The target is a helix-turn-helix transcriptional regulator from Paludisphaera.

Target sequence: MSCDGVEMGDSESHSAEWNELKREVSRRVREIRLELYGEHGGPMLASAIDVPYRNWVRYESGATMPGPALLRFLEVTGANPNWLLTGDGPRFSGQADQD

Starting antibody Fv, heavy chain then light chain, each numbered sequentially: VH: DVQLQESGPSLVKPSQTLSLTCSVTGDSISDLIWSWIRKFPGNRLEYMGYVAYDGNAGYNPSLKSRISITRDTSKNQYYLDLNSVTTEDTATYYCANEDEEYWGQGTLVTVSA VL: DIVLTQSPATLSVTPGNSVSLSCRASQSVNDELHWYQQKSHESPRLLIKAASQLVSGIPSRFSGSGSGTDFTLSINSVETEDFGMYFCQQDDRWPVTFGGGTKLEIK

Modelled complex:
């Protein structure tokens, strides 16, 4: 079968896909916060990872966590990096797959 | 770039609900957070709360059971509802983008019998 | 809530002179202190973010300094368009809070 050489999308379609990926990661970040700290626990988690509250709200709202904040978040929460970034696997590191 | 415009009534009676609309142009409200802030007579500012990209909102504890902030991404608008107002809610109300670099022009709402 | 105390309440200055405005926080807000200007009948305008970062488009005569609890907005060689209200804001701790303001007026 010949390779058609089909090019995917235009630059606007690529930008929309990037934004959707950022939103998916932010949603999972909020899932971890809700699990560990509850509906009103955003300020407590932000304090635990040493980030300003408004930056924390941004990270739950489509903004990308800077590397230092992400590393601290993973350390403090035990969230599984693969799940956080891709949606695959268990939500927490060291957690066996749950049925 | 980004423009925000508040709209709604300028006079509300005590015990009623104050309802305002923020119309946004030059950016989409389906990303980031979007805020309401008010300025009382005497120049005191109060951050009221925000609504996020997925419709979740955060509220100043001083207002918690009285305030609701919602959005309609198809209209690129977000809304403030403040229940059970009193004369102490008389203020100029502003909408603002996620880092408060852009503010609406403000709308004065008077609560009076 | 974090209380931000601005001083003085009113500052009278002759254009061309320099001034400093103070904002003190009731507990540390790290560097998450922002400065706004509001002229009569206008919306607030962000001048300085994160204590010392000048916002694009703001004249370089504005500068900010401080961290923790003690913050200063400085205006070198005040111009006539600088008169108005100045507010500090913190967003390190929920809820976001503002200072009571300093009125900068012509002497």
């Amino acid at each position: 079968m010949s390779c058609d050489g089909v090019e995917m999308g235009d630059s606007e379609s690529h930008s929309a896909e990037w934004n959707e990926l950022k939103r998916e990661v932010s949603r999972r970040v909020r899932e971890i916060r809700l699990e560990l700290y509850g509906e009103h626990g955003g300020p407590m988690l932000a304090s635990a990872i040493d980030v300003p509250y408004r930056n924390w709200v941004r990270y739950e709202s489509g903004a990308t966590m800077p590397g230092p904040a992400l590393l601290r978040f993973l350390e403090v929460t035990g969230a599984n990096p693969n799940w956080l970034l891709t949606g695959d696997g268990p939500r927490f590191s060291g957690q066996a797959d749950q049925d | 770039d980004v423009q925000l415009q508040e709209s709604g009534p300028s006079l509300v009676k005590p015990s009623q609900t104050l309802s305002l609309t923020c119309s946004v142009t030059g950016d989409s409200i389906s990303d980031l957070i979007w805020s309401w802030i008010r300025k009382f007579p005497g120049n005191r500012l109060e951050y009221m709360g925000y609504v996020a990209y997925d419709g979740n909102a955060g509220y100043n504890p001083s207002l918690k059971s009285r305030i609701s902030i919602t959005r309609d991404t198809s209209k690129n608008q977000y809304y403030l509802d403040l229940n059970s107002v009193t004369t102490e809610d008389t203020a100029t109300y502003y909408c603002a983008n996620e880092d408060e670099e852009y503010w609406g022009q403000g709308t004065l709402v008077t609560v009076s019998a | 809530d974090i209380v931000l105390t601005q001083s003085p309440a009113t500052l009278s200055v002759t254009p061309g002179n320099s001034v400093s405005l103070s904002c003190r926080a009731s507990q540390s807000v790290n560097d998450e202190l922002h400065w706004y200007q509001q002229k009569s009948h206008e919306s607030p305008r962000l001048l300085i973010k994160a204590a010392s970062q000048l916002v694009s488009g703001i004249p370089s005569r504005f500068s900010g300094s401080g961290s923790g609890t003690d913050f200063t907005l400085s205006i070198n060689s005040v111009e006539t368009e600088d008169f108005g209200m100045y507010f500090c804001q913190q967003d390190d701790r929920w809820p976001v809070t503002f200072g009571g303001g300093t009125k900068l007026e012509i002497k």

Structures and binding effects alike were computed, not measured, and however plausible they remain predictions.

The first mutant combined heavy tyrosine 53 to phenylalanine, in CDR-H2, with heavy glutamate 98 to aspartate, in CDR-H3. Once both mutations were adopted, the binder was predicted to bind the target about as before, so the starting design remained the current lead. Phenylalanine kept the ring but lost the hydroxyl; aspartate kept the negative charge on a shorter side chain. Neither design had a reliably modelled pose, so no contacts could be compared.

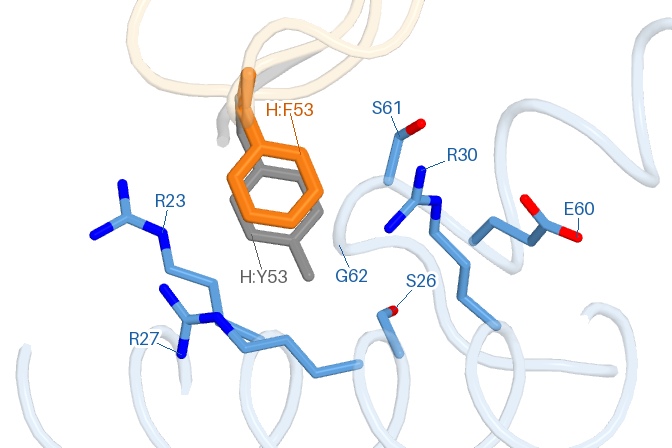
Heavy tyrosine 53 to phenylalanine, with the old side chain in gray, the new one in orange and target residues, including Arg27, Arg30 and Glu60, in blue. In every panel, a dashed line is a polar contact in that particular model; the description keeps to bonds found in a majority of the models.

The next mutant carried heavy tyrosine 50 to arginine (CDR-H2), heavy aspartate 99 to serine (CDR-H3), light aspartate 92 to threonine and light tryptophan 94 to tyrosine (both CDR-L3). For this variant, we would expect binding to be weaker than the current lead's, and the lead stood. With four mutations and no dependable contacts, the loss could not be assigned to any one of them.

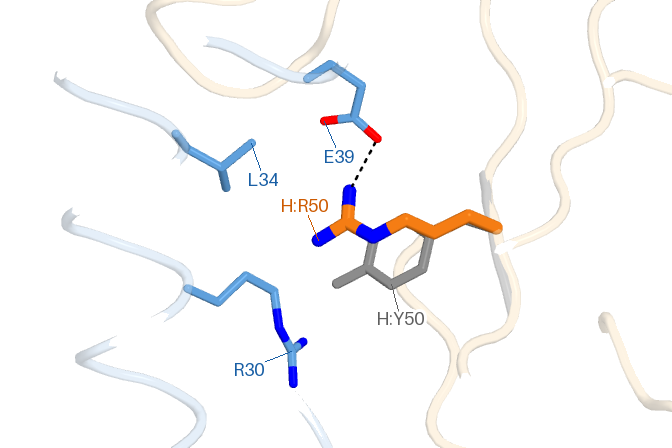
Heavy tyrosine 50 to arginine, with target Arg30, Leu34 and Glu39 drawn.

Heavy glutamate 98 to tryptophan and heavy glutamate 100 to glutamine, both in CDR-H3, were then joined by light aspartate 91 to glutamate and light tryptophan 94 to leucine in CDR-L3. Should these be adopted, the target was predicted to be held more weakly; the lead was retained. The pose was again uncertain, but two negative charges had gone from CDR-H3, a plausible cost against an arginine-rich target.

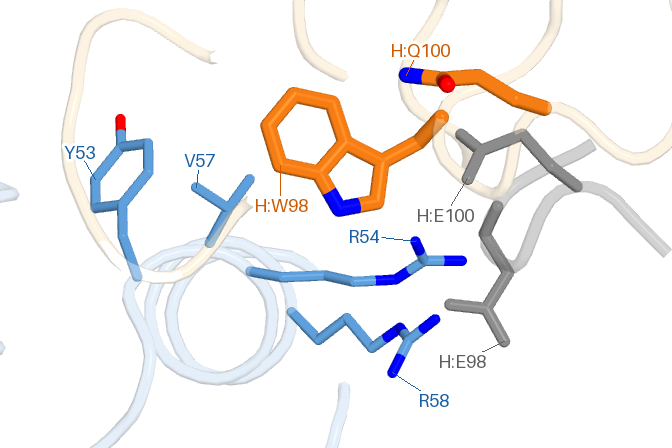
Heavy glutamate 98 to tryptophan and glutamate 100 to glutamine, with target Tyr53, Arg54, Val57 and Arg58 drawn.

Another mutant paired heavy leucine 32 to glutamine, in CDR-H1, with heavy glutamate 100 to glutamine. Once the pair was adopted, the binder was predicted to bind the target more loosely, and the current lead was unchanged. The first mutation exchanged a hydrophobic side chain for a polar, uncharged one; the second again removed a negative charge. No trustworthy contacts separated their effects.

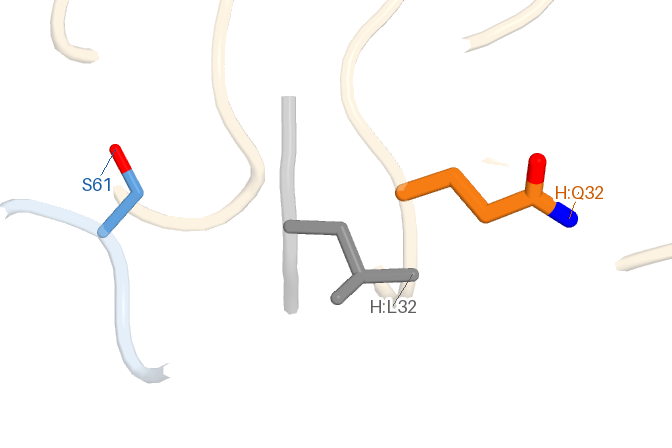
Heavy leucine 32 to glutamine, with target Ser61 drawn.

In CDR-H2, heavy tyrosine 50 to isoleucine was combined with heavy aspartate 54 to glutamate. For this variant, we would expect binding to be weaker than the current lead's, so it was set aside. Glutamate preserved the charge at 54 on a longer side chain, whereas isoleucine gave up tyrosine's ring and hydroxyl, which may have mattered more. Without a confident pose, that stayed a guess.

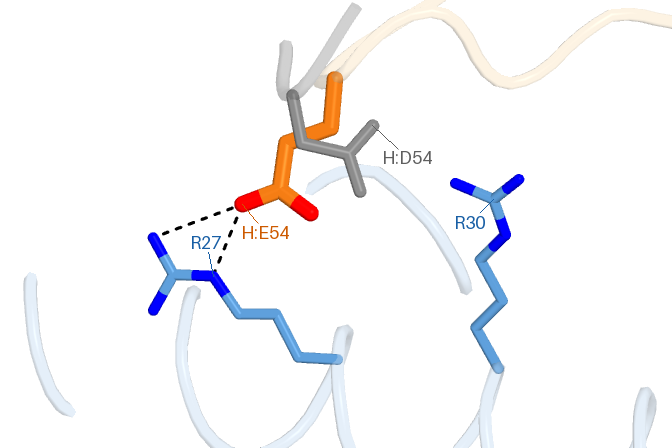
Heavy aspartate 54 to glutamate, with target Arg27 and Arg30 drawn.

Heavy leucine 32 to alanine and light tryptophan 94 to glutamine came next. Should they be adopted, the target was predicted to be held more weakly, and the lead stayed in place. Alanine was a smaller hydrophobic group in CDR-H1, while glutamine removed a large aromatic surface from CDR-L3. That lost surface is a possible reason, though the contacts were unresolved.

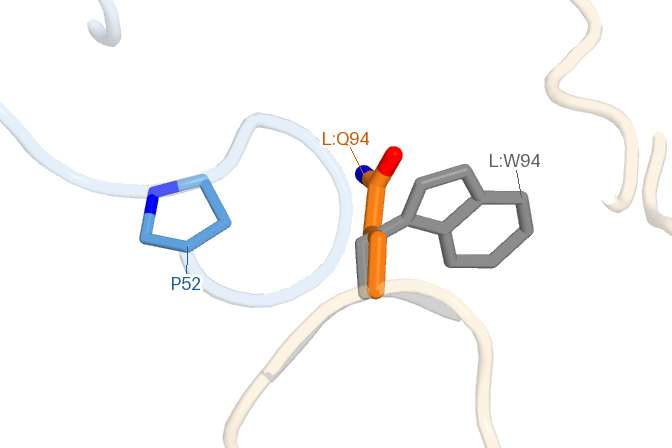
Light tryptophan 94 to glutamine, with target Pro52 drawn.

Four mutations followed together: heavy tyrosine 50 to proline, heavy glutamate 98 to tyrosine, heavy aspartate 99 to valine and light aspartate 91 to threonine. Once they were adopted, the binder was predicted to bind the target more loosely, leaving the current lead as it was. Three acidic side chains vanished at once, perhaps weakening attraction to the target's arginines, but the uncertain pose could not confirm it.

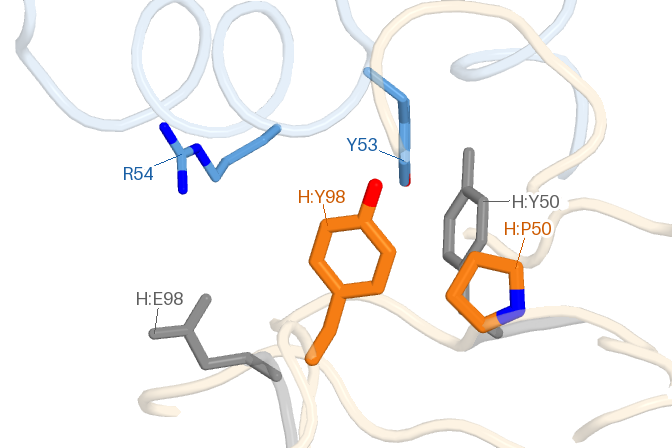
Heavy glutamate 98 to tyrosine and tyrosine 50 to proline, with target Tyr53 and Arg54 drawn.

Heavy tyrosine 50 to arginine was tried again, now with light arginine 93 to glutamine in CDR-L3. For this variant, we would expect binding to be weaker than the current lead's, which was kept. One position gained a positive charge and the other lost one. Arginine 50 had now fared poorly in two different combinations, though never alone, and no reliable contacts showed why.

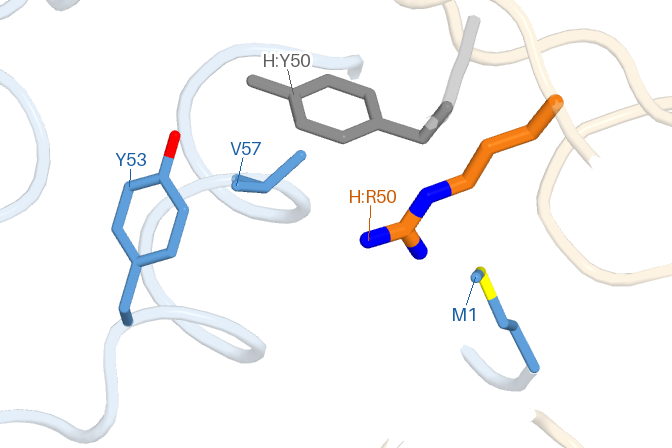
Heavy tyrosine 50 to arginine, with target Met1, Tyr53 and Val57 drawn.

Heavy aspartate 54 to asparagine and heavy glutamate 100 to threonine formed the next mutant. Should they be adopted, the target was predicted to be held more weakly, so the lead did not change. Both mutations replaced an acid with an uncharged polar residue. Lost charge attraction is a reasonable inference, but the modelled pose was too uncertain to test it.

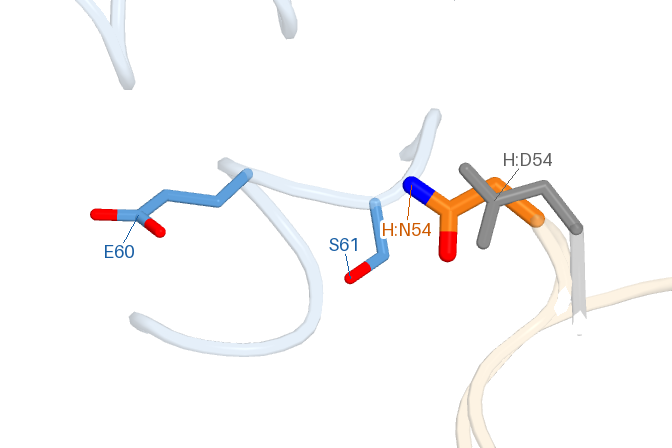
Heavy aspartate 54 to asparagine, with target Glu60 and Ser61 drawn.

Next came heavy isoleucine 33 to phenylalanine (CDR-H1), heavy glutamate 98 to aspartate, heavy aspartate 99 to leucine and light valine 96 to serine (CDR-L3). Once these were adopted, the binder was predicted to bind the target more loosely, and the lead remained. Aspartate 98 had earlier appeared in a mutant that matched the lead, so suspicion falls on the other three, without proof.

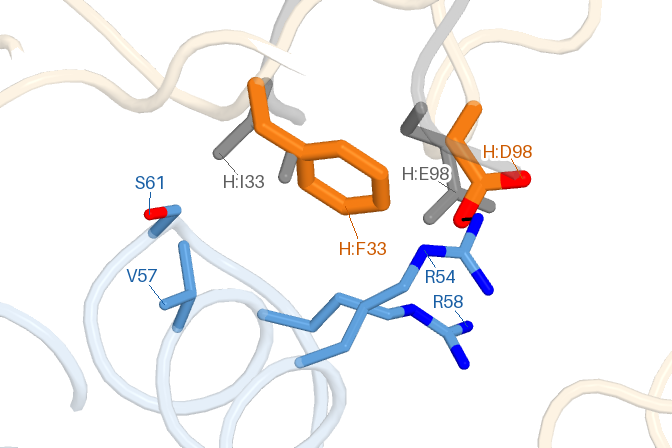
Heavy isoleucine 33 to phenylalanine and glutamate 98 to aspartate, with target Arg54, Val57, Arg58 and Ser61 drawn.

Two conservative CDR-L3 mutations were then paired: light aspartate 91 to glutamate and light valine 96 to leucine. For this variant, we would expect binding to be weaker than the current lead's, so neither was carried forward. Charge and hydrophobicity were preserved, yet both side chains grew. Limited room is one possible explanation, but no confident contacts supported it.

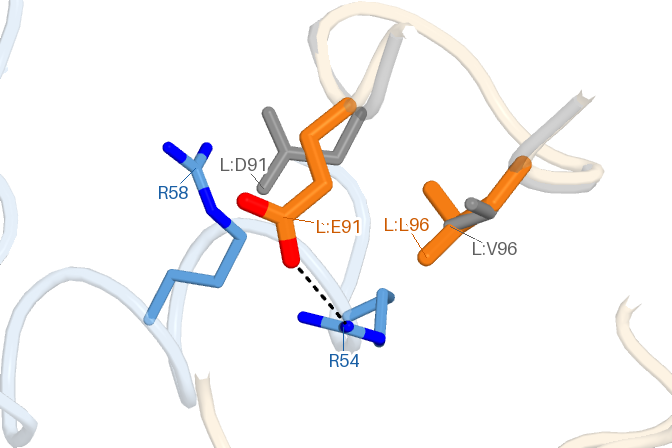
Light aspartate 91 to glutamate and valine 96 to leucine, with target Arg54 and Arg58 drawn.

Heavy aspartate 31 to serine, in CDR-H1, was combined with light aspartate 92 to leucine, in CDR-L3. Should they be adopted, the target was predicted to be held much more tightly, and this mutant became the current lead. Light leucine 92 now lay against target Asp50, Val51 and Pro52; heavy serine 31 made no lasting contact. Replacing an acid near Asp50 with a hydrophobic group probably helped, although the pair was never separated.

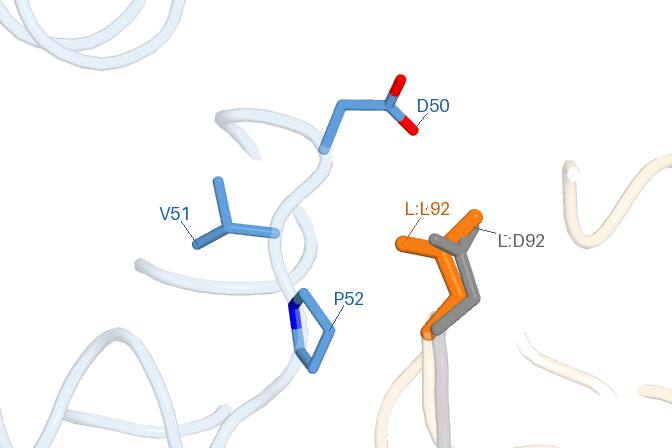
Light aspartate 92 to leucine, with target Asp50, Val51 and Pro52 drawn.

On that lead, light asparagine 30 to lysine (CDR-L1) was joined by light arginine 93 to tyrosine. Once both were adopted, the binder was predicted to bind the target more tightly, and the mutant became the current lead. Asparagine 30 had hydrogen-bonded to target Asp50; lysine made only slight contact there. Arginine 93 had formed a salt bridge with Asp50 and a hydrogen bond to the backbone of Ser47. Tyrosine 93 instead packed against both residues and hydrogen-bonded to Asp50. A hydrogen bond from heavy tyrosine 53 to target Arg30 also disappeared, so the contacts alone do not clearly explain the gain.

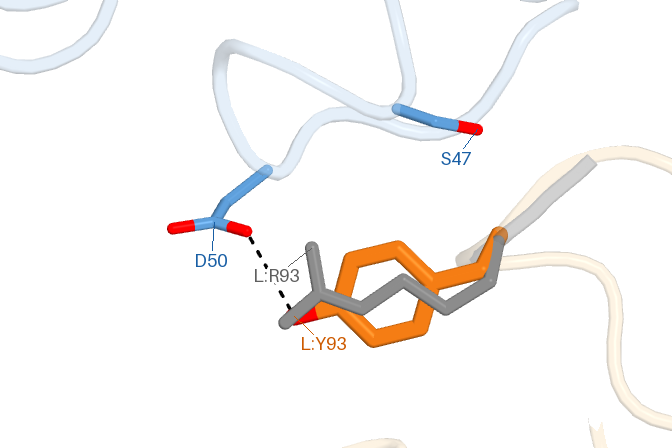
Light arginine 93 to tyrosine, with target Ser47 and Asp50 drawn.

The following mutant carried heavy isoleucine 29 to serine, serine 31 to aspartate and leucine 32 to glutamate in CDR-H1, plus heavy tyrosine 53 to threonine in CDR-H2. For this variant, we would expect binding to be stronger than the current lead's, and it took over as lead. Glutamate 32, where leucine had made no steady contact, packed against target Arg58, formed a salt bridge with it and hydrogen-bonded to Ser61. Opposite charges make this the likeliest contributor. Serine 29 touched nothing steadily, aspartate 31 only grazed Arg58, and threonine 53 gave up tyrosine's packing on Val57 and Ser61. Elsewhere, the backbone of heavy serine 30 gained a hydrogen bond to Arg58, and heavy isoleucine 33 packed on Tyr53.

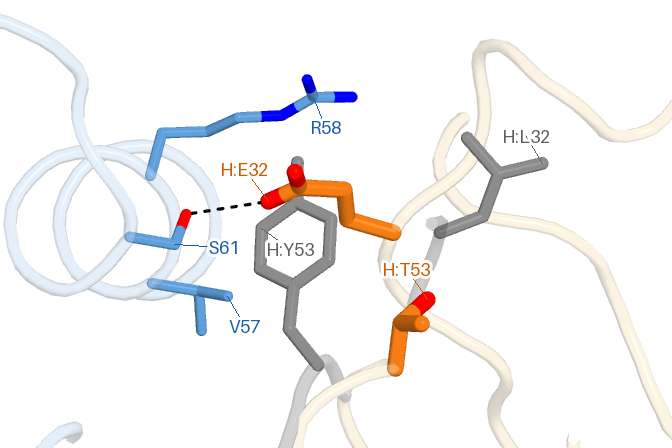
Heavy tyrosine 53 to threonine and leucine 32 to glutamate, with target Val57, Arg58 and Ser61 drawn.

Heavy tyrosine 50 to asparagine and heavy tyrosine 59 to histidine, both in CDR-H2, were tested on this lead. Should they be adopted, the target was predicted to be held far more weakly, so the lead was kept. Tyrosine 50 had packed against target Pro43, Tyr53 and Val57; the smaller, non-aromatic asparagine reached only Tyr53. Histidine 59 lost tyrosine's packing on His40. Hydrogen bonds from heavy glutamate 32 to Ser61 and heavy tyrosine 47 to Tyr53 also went.

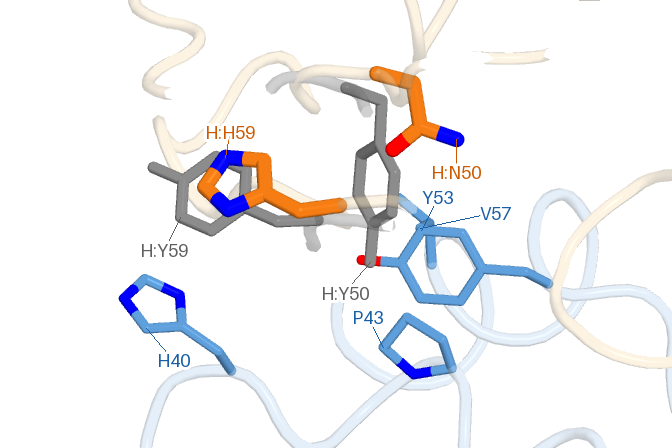
Heavy tyrosine 50 to asparagine and tyrosine 59 to histidine, with target His40, Pro43, Tyr53 and Val57 drawn.

Heavy tyrosine 50 to methionine was next paired with heavy glutamate 100 to tyrosine. Once these were adopted, the binder was predicted to bind the target far more loosely, and the lead stood. Methionine retained packing on Tyr53 but not on Pro43 or Val57, while tyrosine 100 lost glutamate's salt bridge with target Arg54. Light lysine 30 gained a salt bridge with Asp50, evidently too little to compensate.

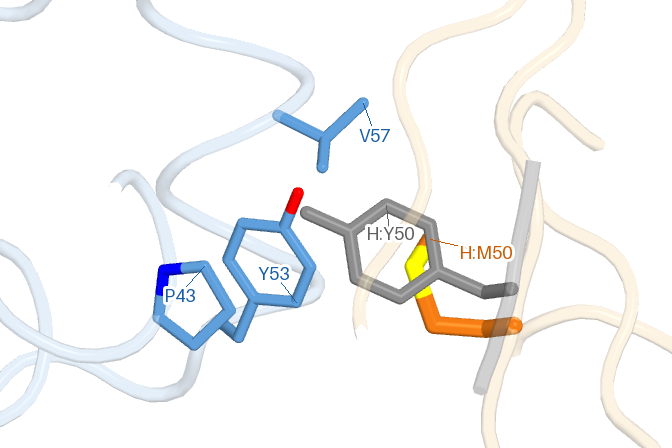
Heavy tyrosine 50 to methionine, with target Pro43, Tyr53 and Val57 drawn.

Heavy tyrosine 50 to tryptophan and heavy aspartate 54 to arginine followed. For this variant, we would expect binding to be far weaker than the current lead's, which was retained. Aspartate 54 had formed a salt bridge with target Arg30; arginine would bring like charge there, a plausible source of repulsion. The mutant had no reliable pose, so the larger ring at position 50 could not be judged separately.

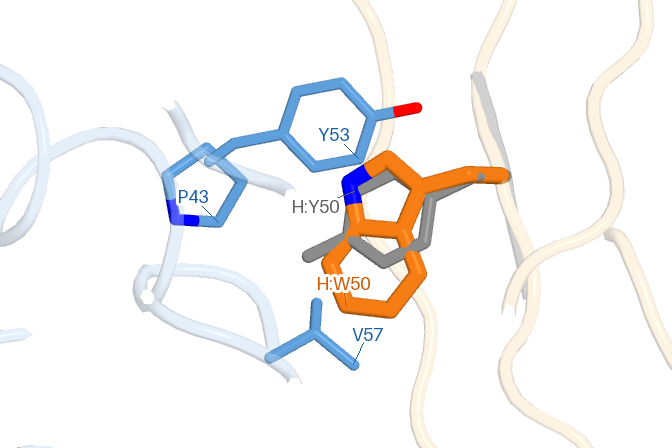
Heavy tyrosine 50 to tryptophan, with target Pro43, Tyr53 and Val57 drawn.

The last mutant combined heavy glycine 58 to tryptophan, in CDR-H2, with heavy glutamate 98 to glycine. Should they be adopted, the target was predicted to be held far more weakly, and the lead was unchanged. Tryptophan 58 packed on target Gly42, Pro43, Trp56 and Val57, where glycine had made only slight contact. Glycine 98 kept the backbone hydrogen bond to Arg54 but lost glutamate's salt bridge with Arg58. That lost charge pairing may have outweighed the added packing, though contacts shifted elsewhere too.

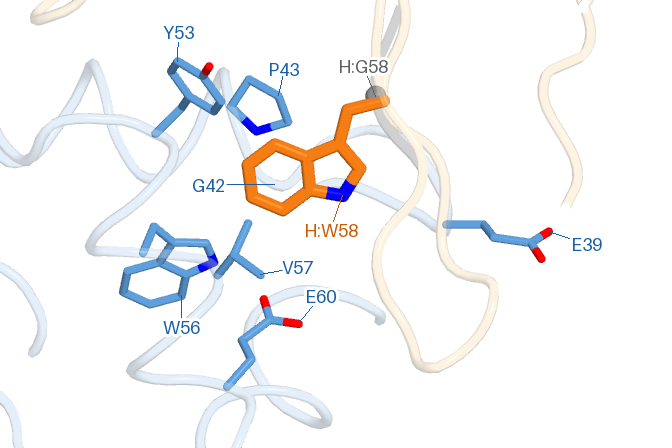
Heavy glycine 58 to tryptophan, with target Gly42, Pro43, Trp56 and Val57 among the residues drawn.

The overall best was therefore the mutant that introduced heavy glutamate 32, predicted to bind far more strongly than the starting design. It differs from that design at heavy positions 29, 32 and 53 and light positions 30, 92 and 93; heavy 31 had returned to aspartate.

Final design, heavy chain then light chain: VH: DVQLQESGPSLVKPSQTLSLTCSVTGDSSSDEIWSWIRKFPGNRLEYMGYVATDGNAGYNPSLKSRISITRDTSKNQYYLDLNSVTTEDTATYYCANEDEEYWGQGTLVTVSA VL: DIVLTQSPATLSVTPGNSVSLSCRASQSVKDELHWYQQKSHESPRLLIKAASQLVSGIPSRFSGSGSGTDFTLSINSVETEDFGMYFCQQDLYWPVTFGGGTKLEIK

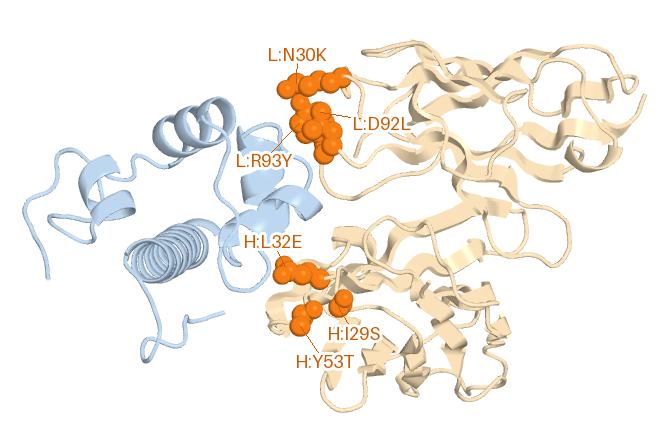
The whole final complex, with the target in pale blue, the binder in pale orange and the side chains that differ from the start as orange spheres.

The predictions favor a binder that meets this target's arginines with acids. Heavy glutamate 32 pairs with Arg58, heavy aspartate 54 with Arg30, heavy glutamate 98 with Arg58, and heavy glutamate 100 and light aspartate 91 with Arg54. Every mutant that neutralized 54, 98, 100 or light 91 fell behind, always alongside other mutations; aspartate at 98 was tolerated once.

Between those charges, the predictions favor aromatic and hydrophobic packing. Heavy tyrosine 50 sits against Pro43, Tyr53 and Val57, and all six replacements tried there accompanied weaker predicted binding. Light tryptophan 94 packs on Pro43 and Tyr53, and smaller substitutes also fared worse in combination. Near Asp50, light leucine 92 and tyrosine 93 appear to suit the surface better than the original aspartate and arginine. What to avoid is losing acids that face arginines, placing positive charge near Arg30, or trading a salt bridge for bulk, as at heavy 98 and 58. Because mutations always came in groups, these remain preferences to test singly, not settled rules.